Mutations in a minibinder modelled against a DUF1232 domain-containing protein

The starting design is an 85-residue minibinder that lays two helices against a DUF1232 domain-containing protein from the FCB group of bacteria. All structures are computed, and every statement about binding comes from a prediction of the interface, not a measurement.

Target sequence: MRRSGSTMRRRLVRIFDRGRETIDQEGIRSALHRAGRTIGELERKGIPDVLRKIWEDVRDMYALLRDSLAGRYSVPFRTIAAIAVTLLYLANPLDLIPDFIPGVGYIDDVFIVTLCLRFIATDLQAYRRWRSKQEGAEGS

Starting design: DDDDDDDDDEERQRRIFALFAALIEIFKEDFRELYREFVRRVARARARGGNPRVIERLFRRFIAEYREEALENYDEFMEFVREED

Structure prediction before any mutation:
């Protein structure tokens, strides 16, 4: 099988090699800010039905990114990058031709978030345990 | 400590972030293309009476095709992330 998959791999590598010059930590901080705004807007306007099942996970991904960037919790950079890019994707949903299925513009978001959750599963689980202990320690 | 370690970490981080960003653009392209085809197929089905079972099958086909393509790209992504560690 050396069809569109190989072409996409070559494209991916090419984009990576050419795009390296301008991407930095400022882009990740921008992701946190924009994600916070988008999460707030969706919670205020009403969370689309298709996103409802994963919304707790989205908030936890955001919290993990925030605590990591603040230096309060440490994860590998690949986890930070995965979360940041995924939340940026959620913040910029596709402009689809008029949809006749409510929330269809978020279906790919659900799948992408699901892939991210699989990728970061161990780190997210550890973070949730750590955060739970922090809340208990405050009770002391 | 030494500046070489800091520069190498920043370069590696930039590379990893760019790889994720590029992958997401590929996901967007694939979804957009498959969605346009799905919309066209639904329009044809509606012109033929709009059988709900046919439209449901078209939606499931669209989702399945996107899932297959995204998983393939995800596998390639995992390979690149593993190599960058």
């Amino acid at each position: 099988m050396r069809r569109s998959g190989s072409t996409m791999r070559r494209r991916l590598v090419r984009i990576f090699d050419r795009g390296r010059e301008t991407i930095d930590q400022e882009g990740i901080r921008s992701a946190l800010h924009r994600a916070g705004r988008t999460i707030g807007e969706l919670e205020r306007k009403g969370i689309p039905d298709v996103l409802r099942k994963i919304w707790e996970d989205v908030r936890d991904m955001y919290a993990l990114l925030r605590d990591s960037l603040a230096g309060r919790y440490s994860v590998p950079f690949r986890t930070i990058a995965a979360i940041a890019v995924t939340l940026l994707y959620l913040a910029n949903p596709l402009d689809l031709i008029p949809d006749f299925i409510p929330g269809v513009g978020y279906i790919d978001d659900v799948f992408i978030v699901t892939l991210c959750l699989r990728f970061i599963a161990t780190d997210l689980q550890a973070y949730r345990r750590w955060r739970s202990k922090q809340e208990g320690a405050e009770g002391s | 400590d030494d500046d070489d370690d800091d520069d190498d970490d920043e370069e590696r981080q930039r590379r990893i972030f760019a790889l994720f960003a590029a992958l997401i653009e590929i996901f967007k392209e694939d979804f957009r293309e498959l969605y346009r085809e799905f919309v066209r197929r639904v329009a044809r089905a509606r012109a033929r009476g709009g059988n709900p079972r046919v439209i449901e099958r078209l939606f499931r086909r669209f989702i399945a095709e996107y899932r297959e393509e995204a998983l393939e790209n995800y596998d390639e992504f995992m390979e690149f992330v593993r190599e960058e560690d």

The binder's first helix makes most of the contacts. Its Phe17, Phe20 and Ile24 gather around the target's Val85, while its Phe31, Tyr35 and Phe38 follow a target loop running from Leu94 to Ile101. The second helix covers the target's Ile107, Phe111, Leu115 and Phe119. Each trial mutates the running best and is compared with it.

Trial 1 makes E10R and E11N, early in the first helix, where neither glutamate has a steady target contact. The takeaway is that predicted binding holds steady, and the starting design stays. The new residues also make no lasting contact, which probably explains why charge matters little here.

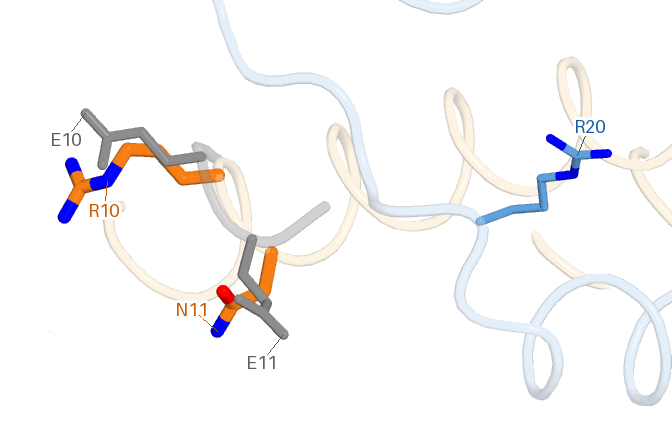
E10R and E11N near target Arg20, with old side chains gray, new ones orange and target residues blue. Throughout, dashed lines are the polar contacts of just the one model drawn; the discussion ignores those that don't recur across predictions.

Trial 2 combines R15K and D30S in the first helix. Arg15 rests on target Phe16, near the like charge of target Arg20, and Asp30 has no steady partner. Introducing the pair leaves predicted affinity about the same, so neither is kept. Lys15 only grazes Phe16 and Ser30 stays free, suggesting that the original residues contribute little.

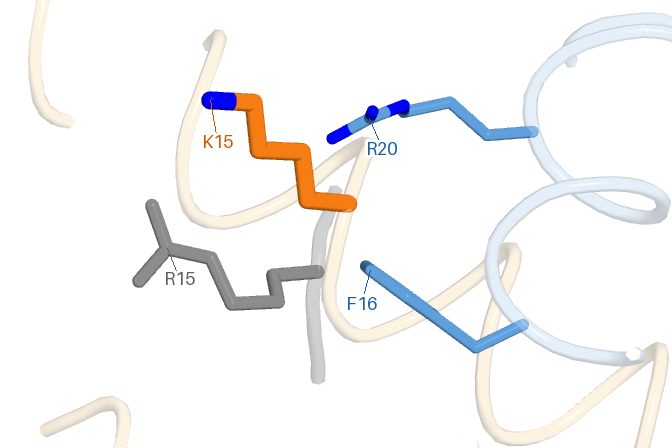
R15K with target Phe16 and Arg20.

Trial 3 makes R14W and I26M in the same helix. Arg14 brushes target Arg20 and Ile23, while Ile26 lies against target Met8 and Leu12. The computed annotation is affinity-neutral, and the running best is unchanged. Trp14 scarcely reaches target Asp24, and Met26 keeps Met8 while trading Leu12 for Arg11. Small gains and losses elsewhere may cancel.

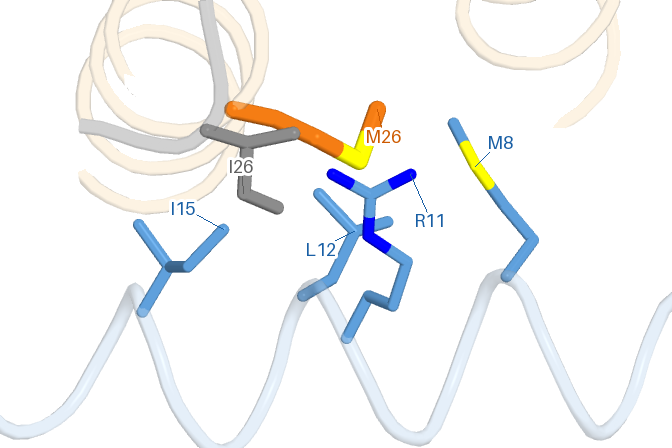
I26M with target Met8, Arg11, Leu12 and Ile15.

Trial 4 brings K28M, R36E and A70K. Lys28 lies against target Tyr89 and Leu94, Arg36 has no steady contact, and Ala70, in the second helix, meets target Phe111. Here binding is predicted to worsen, and the mutations are dropped. No reliable pose emerges. Removing the charge at 28 or placing one beside Phe111 could be responsible, but the effects cannot be separated.

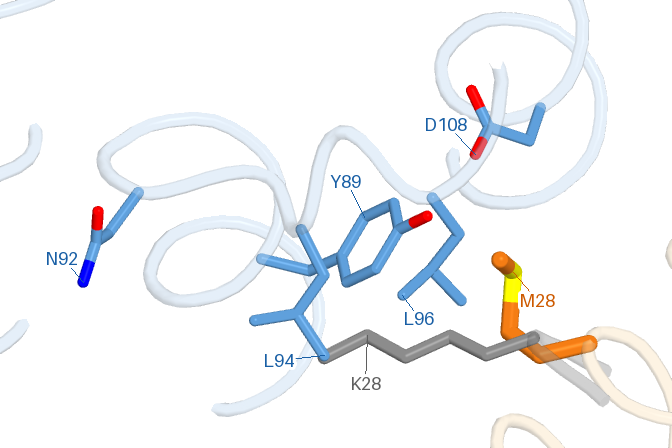
K28M with target Tyr89, Asn92, Leu94, Leu96 and Asp108.

Trial 5 makes R15T, F17Y and I24F. Arg15 sits by target Phe16 and Arg20, Phe17 touches target Ile23, Ile28 and Val85, and Ile24 touches target Val85 and Tyr89. The upshot is better predicted binding, and all three enter the new running best. Thr15 has no steady contact. On the target, Tyr17 gives up Ile23 but adds Phe77 and Ala81, and Phe24 adds Thr86 and Ile112. Broader packing and relief of the repulsion from Arg20 are both plausible contributors.

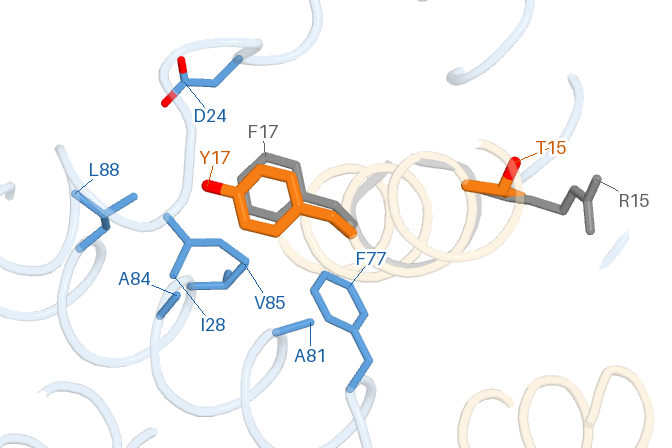
F17Y and R15T with target residues including Ile28, Phe77, Ala81 and Val85.

Trial 6 combines F31V in the first helix with L71K and Y74L in the second. Phe31 rests on target Leu94, Leu71 skims target Phe111, Leu115 and Arg118, and Tyr74 covers target Leu115 and Phe119. Introducing these sharply lowers predicted affinity, and they are discarded. The complex cannot be modelled with confidence. Two aromatic rings give way to smaller side chains, which may leave hydrophobic surface uncovered.

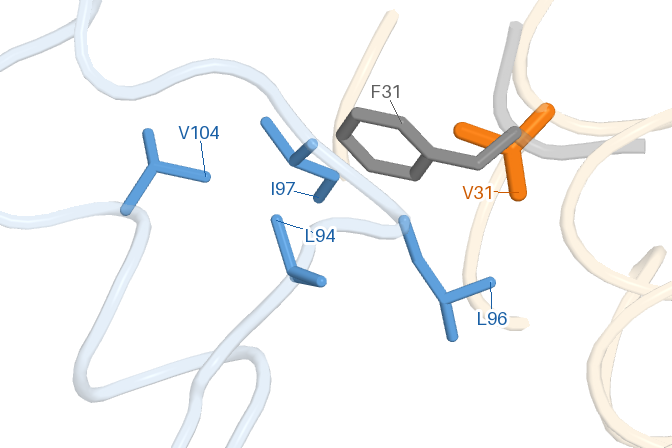
F31V with target Leu94, Leu96, Ile97 and Val104.

Trial 7 makes V42A, A70D and E84R. Val42 meets target Phe100, Ala70 now only grazes target Phe111, and Glu84, in the binder's tail, lightly touches target Arg9. The set is predicted to be strongly affinity-reducing and is not kept. Without a dependable pose, the candidate causes are lost packing on Phe100, a carboxylate beside Phe111 and a like charge near Arg9.

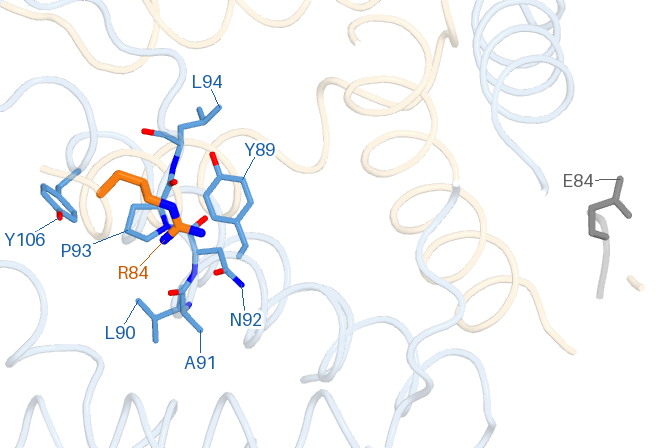
E84R, laid onto the earlier design's pose, with target residues including Tyr89, Asn92, Leu94 and Tyr106.

Trial 8 brings E29I, F38L and F59L. Glu29 forms a salt bridge with target Arg11. Phe38 and Phe59, on different helices, both touch target Ile101, with the former also on Phe100 and the latter on Ile107. The modelled consequence is much worse binding, so the running best stands. The binder finds no convincing pose, perhaps because it loses an ion pair and bulk around Ile101 together.

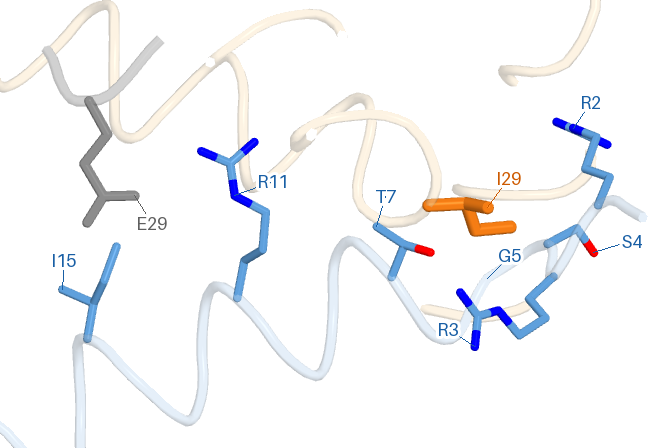
E29I, laid onto the earlier design's pose, with target residues including Thr7, Arg11 and Ile15.

Trial 9 makes A18R, K28R and R67E. Ala18 touches target Phe16, Lys28 target Leu94, and Arg67 target Phe111. The takeaway is that predicted binding improves, and this becomes the running best. The binder's Arg18 hydrogen-bonds to the target backbone at Phe16 and Glu21, while Glu67 stays on Phe111. Arg28 lies along target Tyr89 and Leu94, hydrogen-bonds to Tyr89 and the Asn92 backbone, and forms salt bridges with Asp108 and Asp109. Arginine's broad guanidinium group can serve several acceptors at once, a likely advantage here, though no mutation is tested alone.

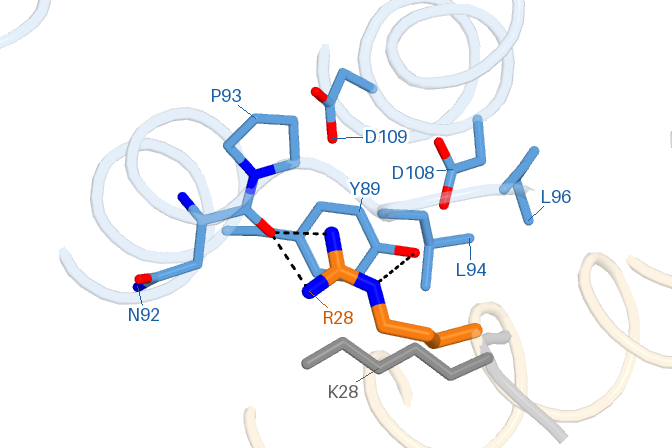
K28R with target residues including Tyr89, Asn92, Leu94, Asp108 and Asp109.

Trial 10 pairs Y74L with E76D in the second helix, where Tyr74 rests on target Leu115 and Glu76 on target Met8. Introducing them lowers predicted affinity, and neither is retained. Asp76 keeps its contact, but Leu74 hardly reaches Leu115. Elsewhere, binder Phe20 leaves target Val85 and binder Glu83 loses a salt bridge to target Arg9. Leucine may be too short at 74, consistent with trial 6.

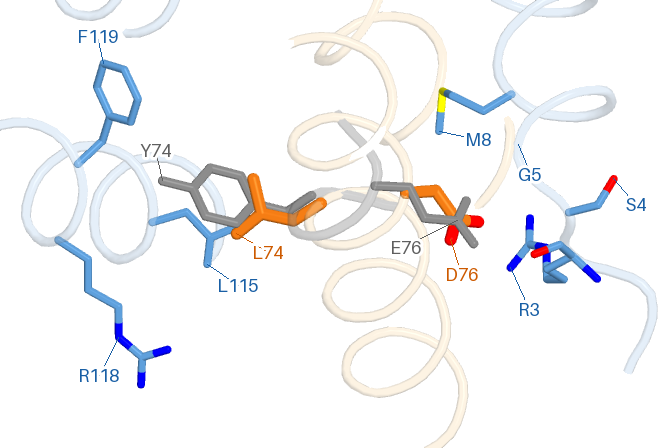
E76D and Y74L with target residues including Met8, Leu115, Arg118 and Phe119.

Trial 11 makes L23F and A70M. Leu23, in the first helix, skims target Met8 and Leu12, and Ala70 touches target Phe111. The predicted effect is affinity-neutral, leaving the running best in place. Phe23 makes equally light contact, while Met70 reaches both Phe111 and target Leu115. This patch appears to accept a longer nonpolar side chain, although contacts lost along the first helix may offset any benefit.

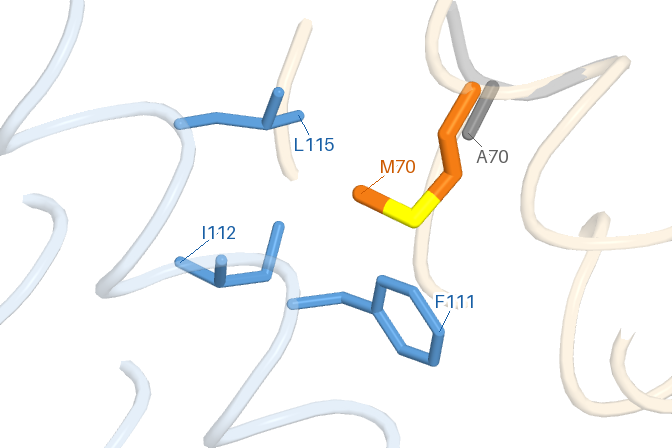
A70M with target Phe111, Ile112 and Leu115.

Trial 12 combines R28G, A70G and F77L. Arg28 holds the polar network around target Tyr89, Ala70 meets target Phe111, and the binder's Phe77 rests on target Leu12. In this case computed binding worsens greatly, and the set is rejected. No trustworthy pose results. Glycine cannot replace the arginine's side-chain bonds, and a glycine in each helix may also loosen the fold.

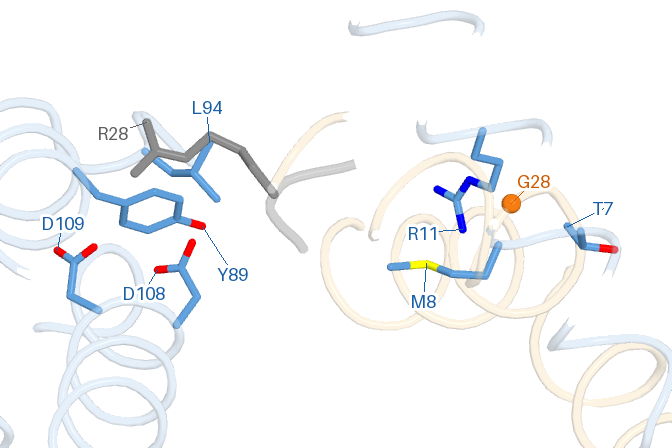
R28G, laid onto the earlier design's pose, with target residues including Tyr89, Leu94, Asp108 and Asp109.

Trial 13 makes F24Y and E76R. Phe24 sits among target Val85, Thr86, Tyr89 and Ile112, and Glu76 touches target Met8. Overall, predicted binding holds steady, and neither is carried forward. Tyr24 preserves the packing and adds a hydrogen bond to Thr86, while Arg76 stays on Met8. The extra bond may merely repay the cost of stripping water from the hydroxyl.

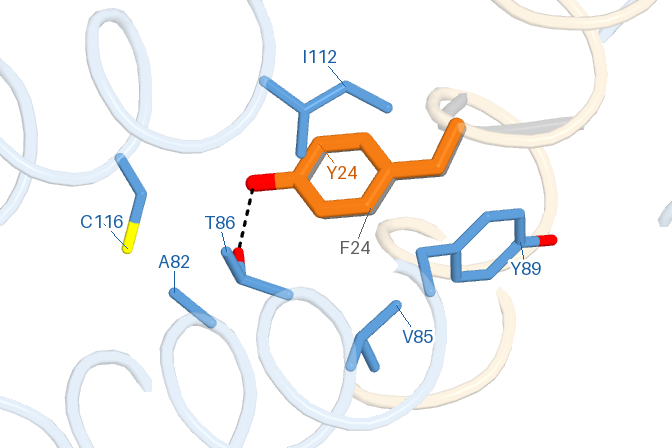
F24Y with target residues including Val85, Thr86, Tyr89 and Ile112.

Trial 14 brings R28Y, Y35W and Y74V. Arg28 bonds to target Tyr89, Asn92, Asp108 and Asp109. Tyr35 lies on target Leu96 and Val104 and hydrogen-bonds to the Pro98 backbone, and Tyr74 covers target Leu115. Introducing the three cuts predicted affinity steeply, so all are dropped. The pose is too uncertain to read, but the lost charge at 28, lost hydroxyl at 35 and reduced reach at 74 could each contribute.

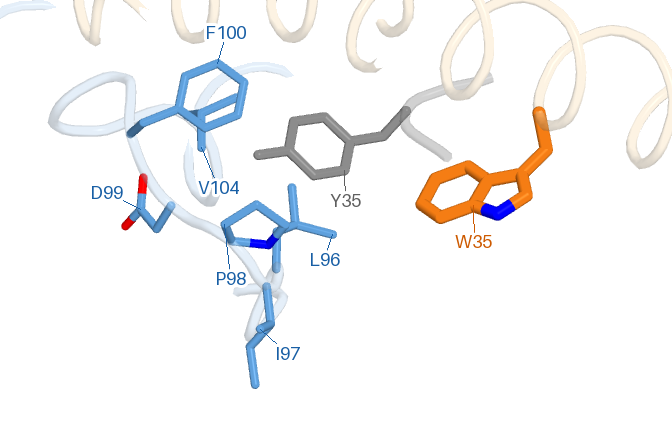
Y35W, laid onto the earlier design's pose, with target residues including Leu96, Pro98, Phe100 and Val104.

Trial 15 makes I16V, Y17D and E29R. Ile16 leans on target Arg78, Tyr17 touches target Ile23, Ala81 and Val85, and Glu29 pairs with target Arg11. The computed annotation is strongly affinity-reducing, and the running best remains. No credible pose is found. Aspartate probably suits the hydrophobic site at 17 poorly, and arginine at 29 would face a like charge.

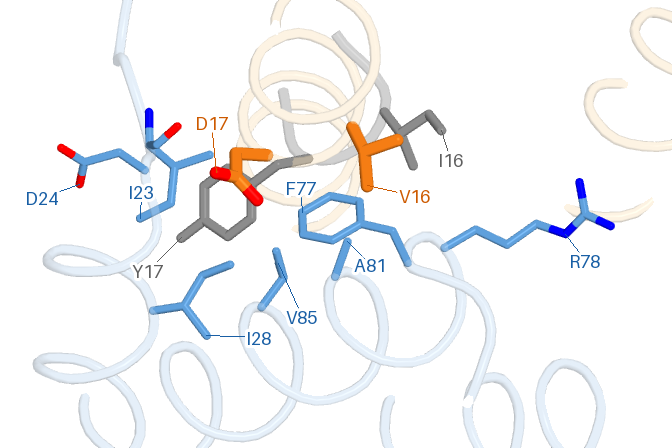
Y17D and I16V, laid onto the earlier design's pose, with target residues including Ile23, Arg78, Ala81 and Val85.

Trial 16 pairs L23F with F24T. Leu23 grazes target Met8 and Leu12, while Phe24 contacts target Val85, Thr86, Tyr89 and Ile112. The predicted consequence is better binding, and both join the running best. Phe23 now settles against Met8, and Thr24 keeps Val85 and Tyr89. Since L23F brought no net gain alongside A70M, the smaller neighbor may matter, but the contacts, which shrink overall, do not explain the improvement.

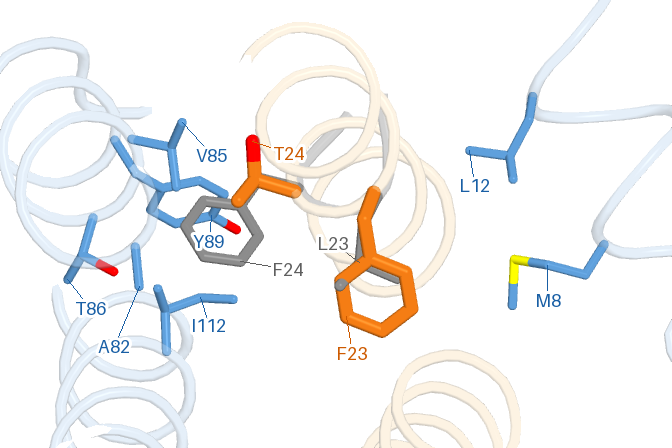
F24T and L23F with target residues including Met8, Leu12, Val85 and Tyr89.

Trial 17 makes F27M and M78R. Phe27, in the first helix, touches target Ile112 and Leu115, and Met78, in the second, touches target Phe119. The result is improved predicted binding, and both are kept. Met27 retains Ile112, while the binder's Arg78 has no steady contact. Binder Phe23 reaches target Leu115, binder Arg18 reaches target Thr22, and binder Glu25 forms a salt bridge with the target's own Arg18. Flexible methionine may let its neighbors settle, though neither mutation is isolated.

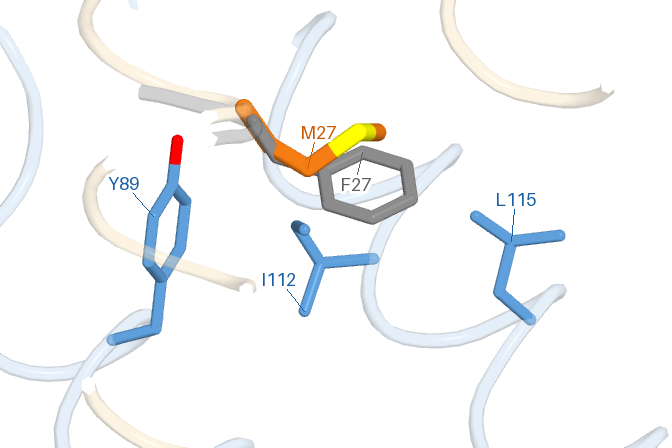
F27M with target Tyr89, Ile112 and Leu115.

Trial 18 combines L34I and F80E. Leu34 has no steady contact, and Phe80, late in the second helix, rests on target Arg9 and Leu12. Introducing them keeps predicted affinity about level, so neither is adopted. Ile34 remains free, while Glu80 keeps Leu12 and forms a salt bridge with Arg9. The ion pair seems to compensate for the lost ring.

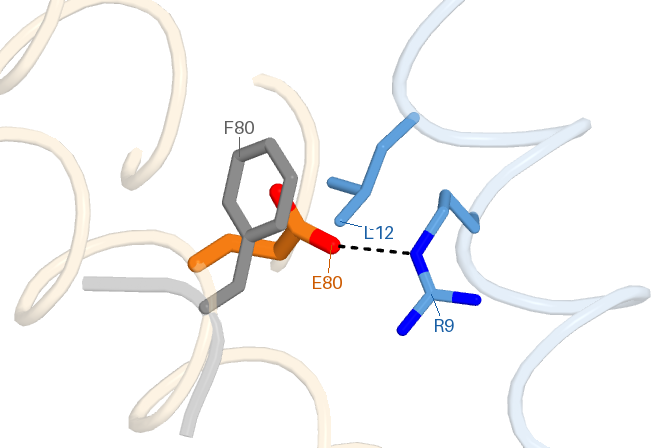
F80E with target Arg9 and Leu12.

The best design overall comes from trial 17 and carries R15T, F17Y, A18R, L23F, I24T, F27M, K28R, R67E and M78R. Its interface is modelled with confidence, and its predicted binding is far better than that of the start.

Final design: DDDDDDDDDEERQRTIYRLFAAFTEIMREDFRELYREFVRRVARARARGGNPRVIERLFRRFIAEYEEEALENYDEFREFVREED

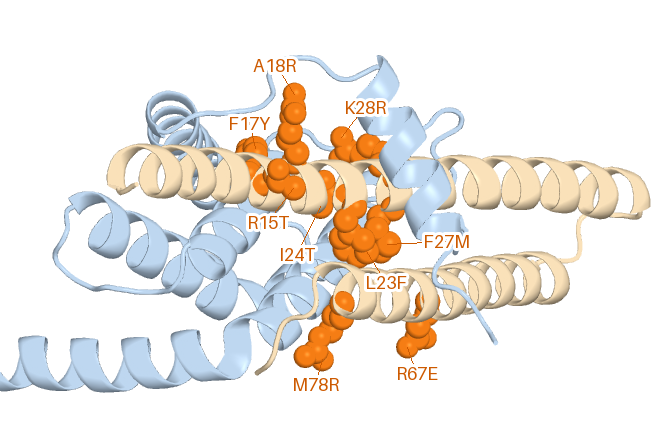
The final complex, with the target pale blue, the binder pale orange and side chains that differ from the start as orange spheres.

The predictions favor a broad hydrophobic face, with the caveat that every mutation was tested in company. Binder Tyr17 and Phe20 cover target Ala81 and Val85, binder Phe31, Tyr35, Phe38, Val42 and Phe59 follow the target from Leu94 to Ile107, and binder Tyr74 covers target Leu115 and Phe119. More bulk is not always preferred: position 24 accepts several uncharged side chains, and the best design has Thr24 and Met27 beside Phe23.

Among polar residues, the predictions favor arginine at binder position 28, which in the final model bonds to target Tyr89 and the Asn92 backbone, although its earlier salt bridges are no longer seen. They also favor binder Arg18 by target Phe16, and Glu25 and Glu29 facing target arginines. Binder positions 10, 11, 14 and 34 appear permissive. The changes to avoid, each seen only in sets predicted to bind worse, are methionine, glycine or tyrosine at 28, loss of the acid at 29, aspartate at 17, a charge or glycine at 70, and smaller side chains at 31, 38, 42, 59 or 74.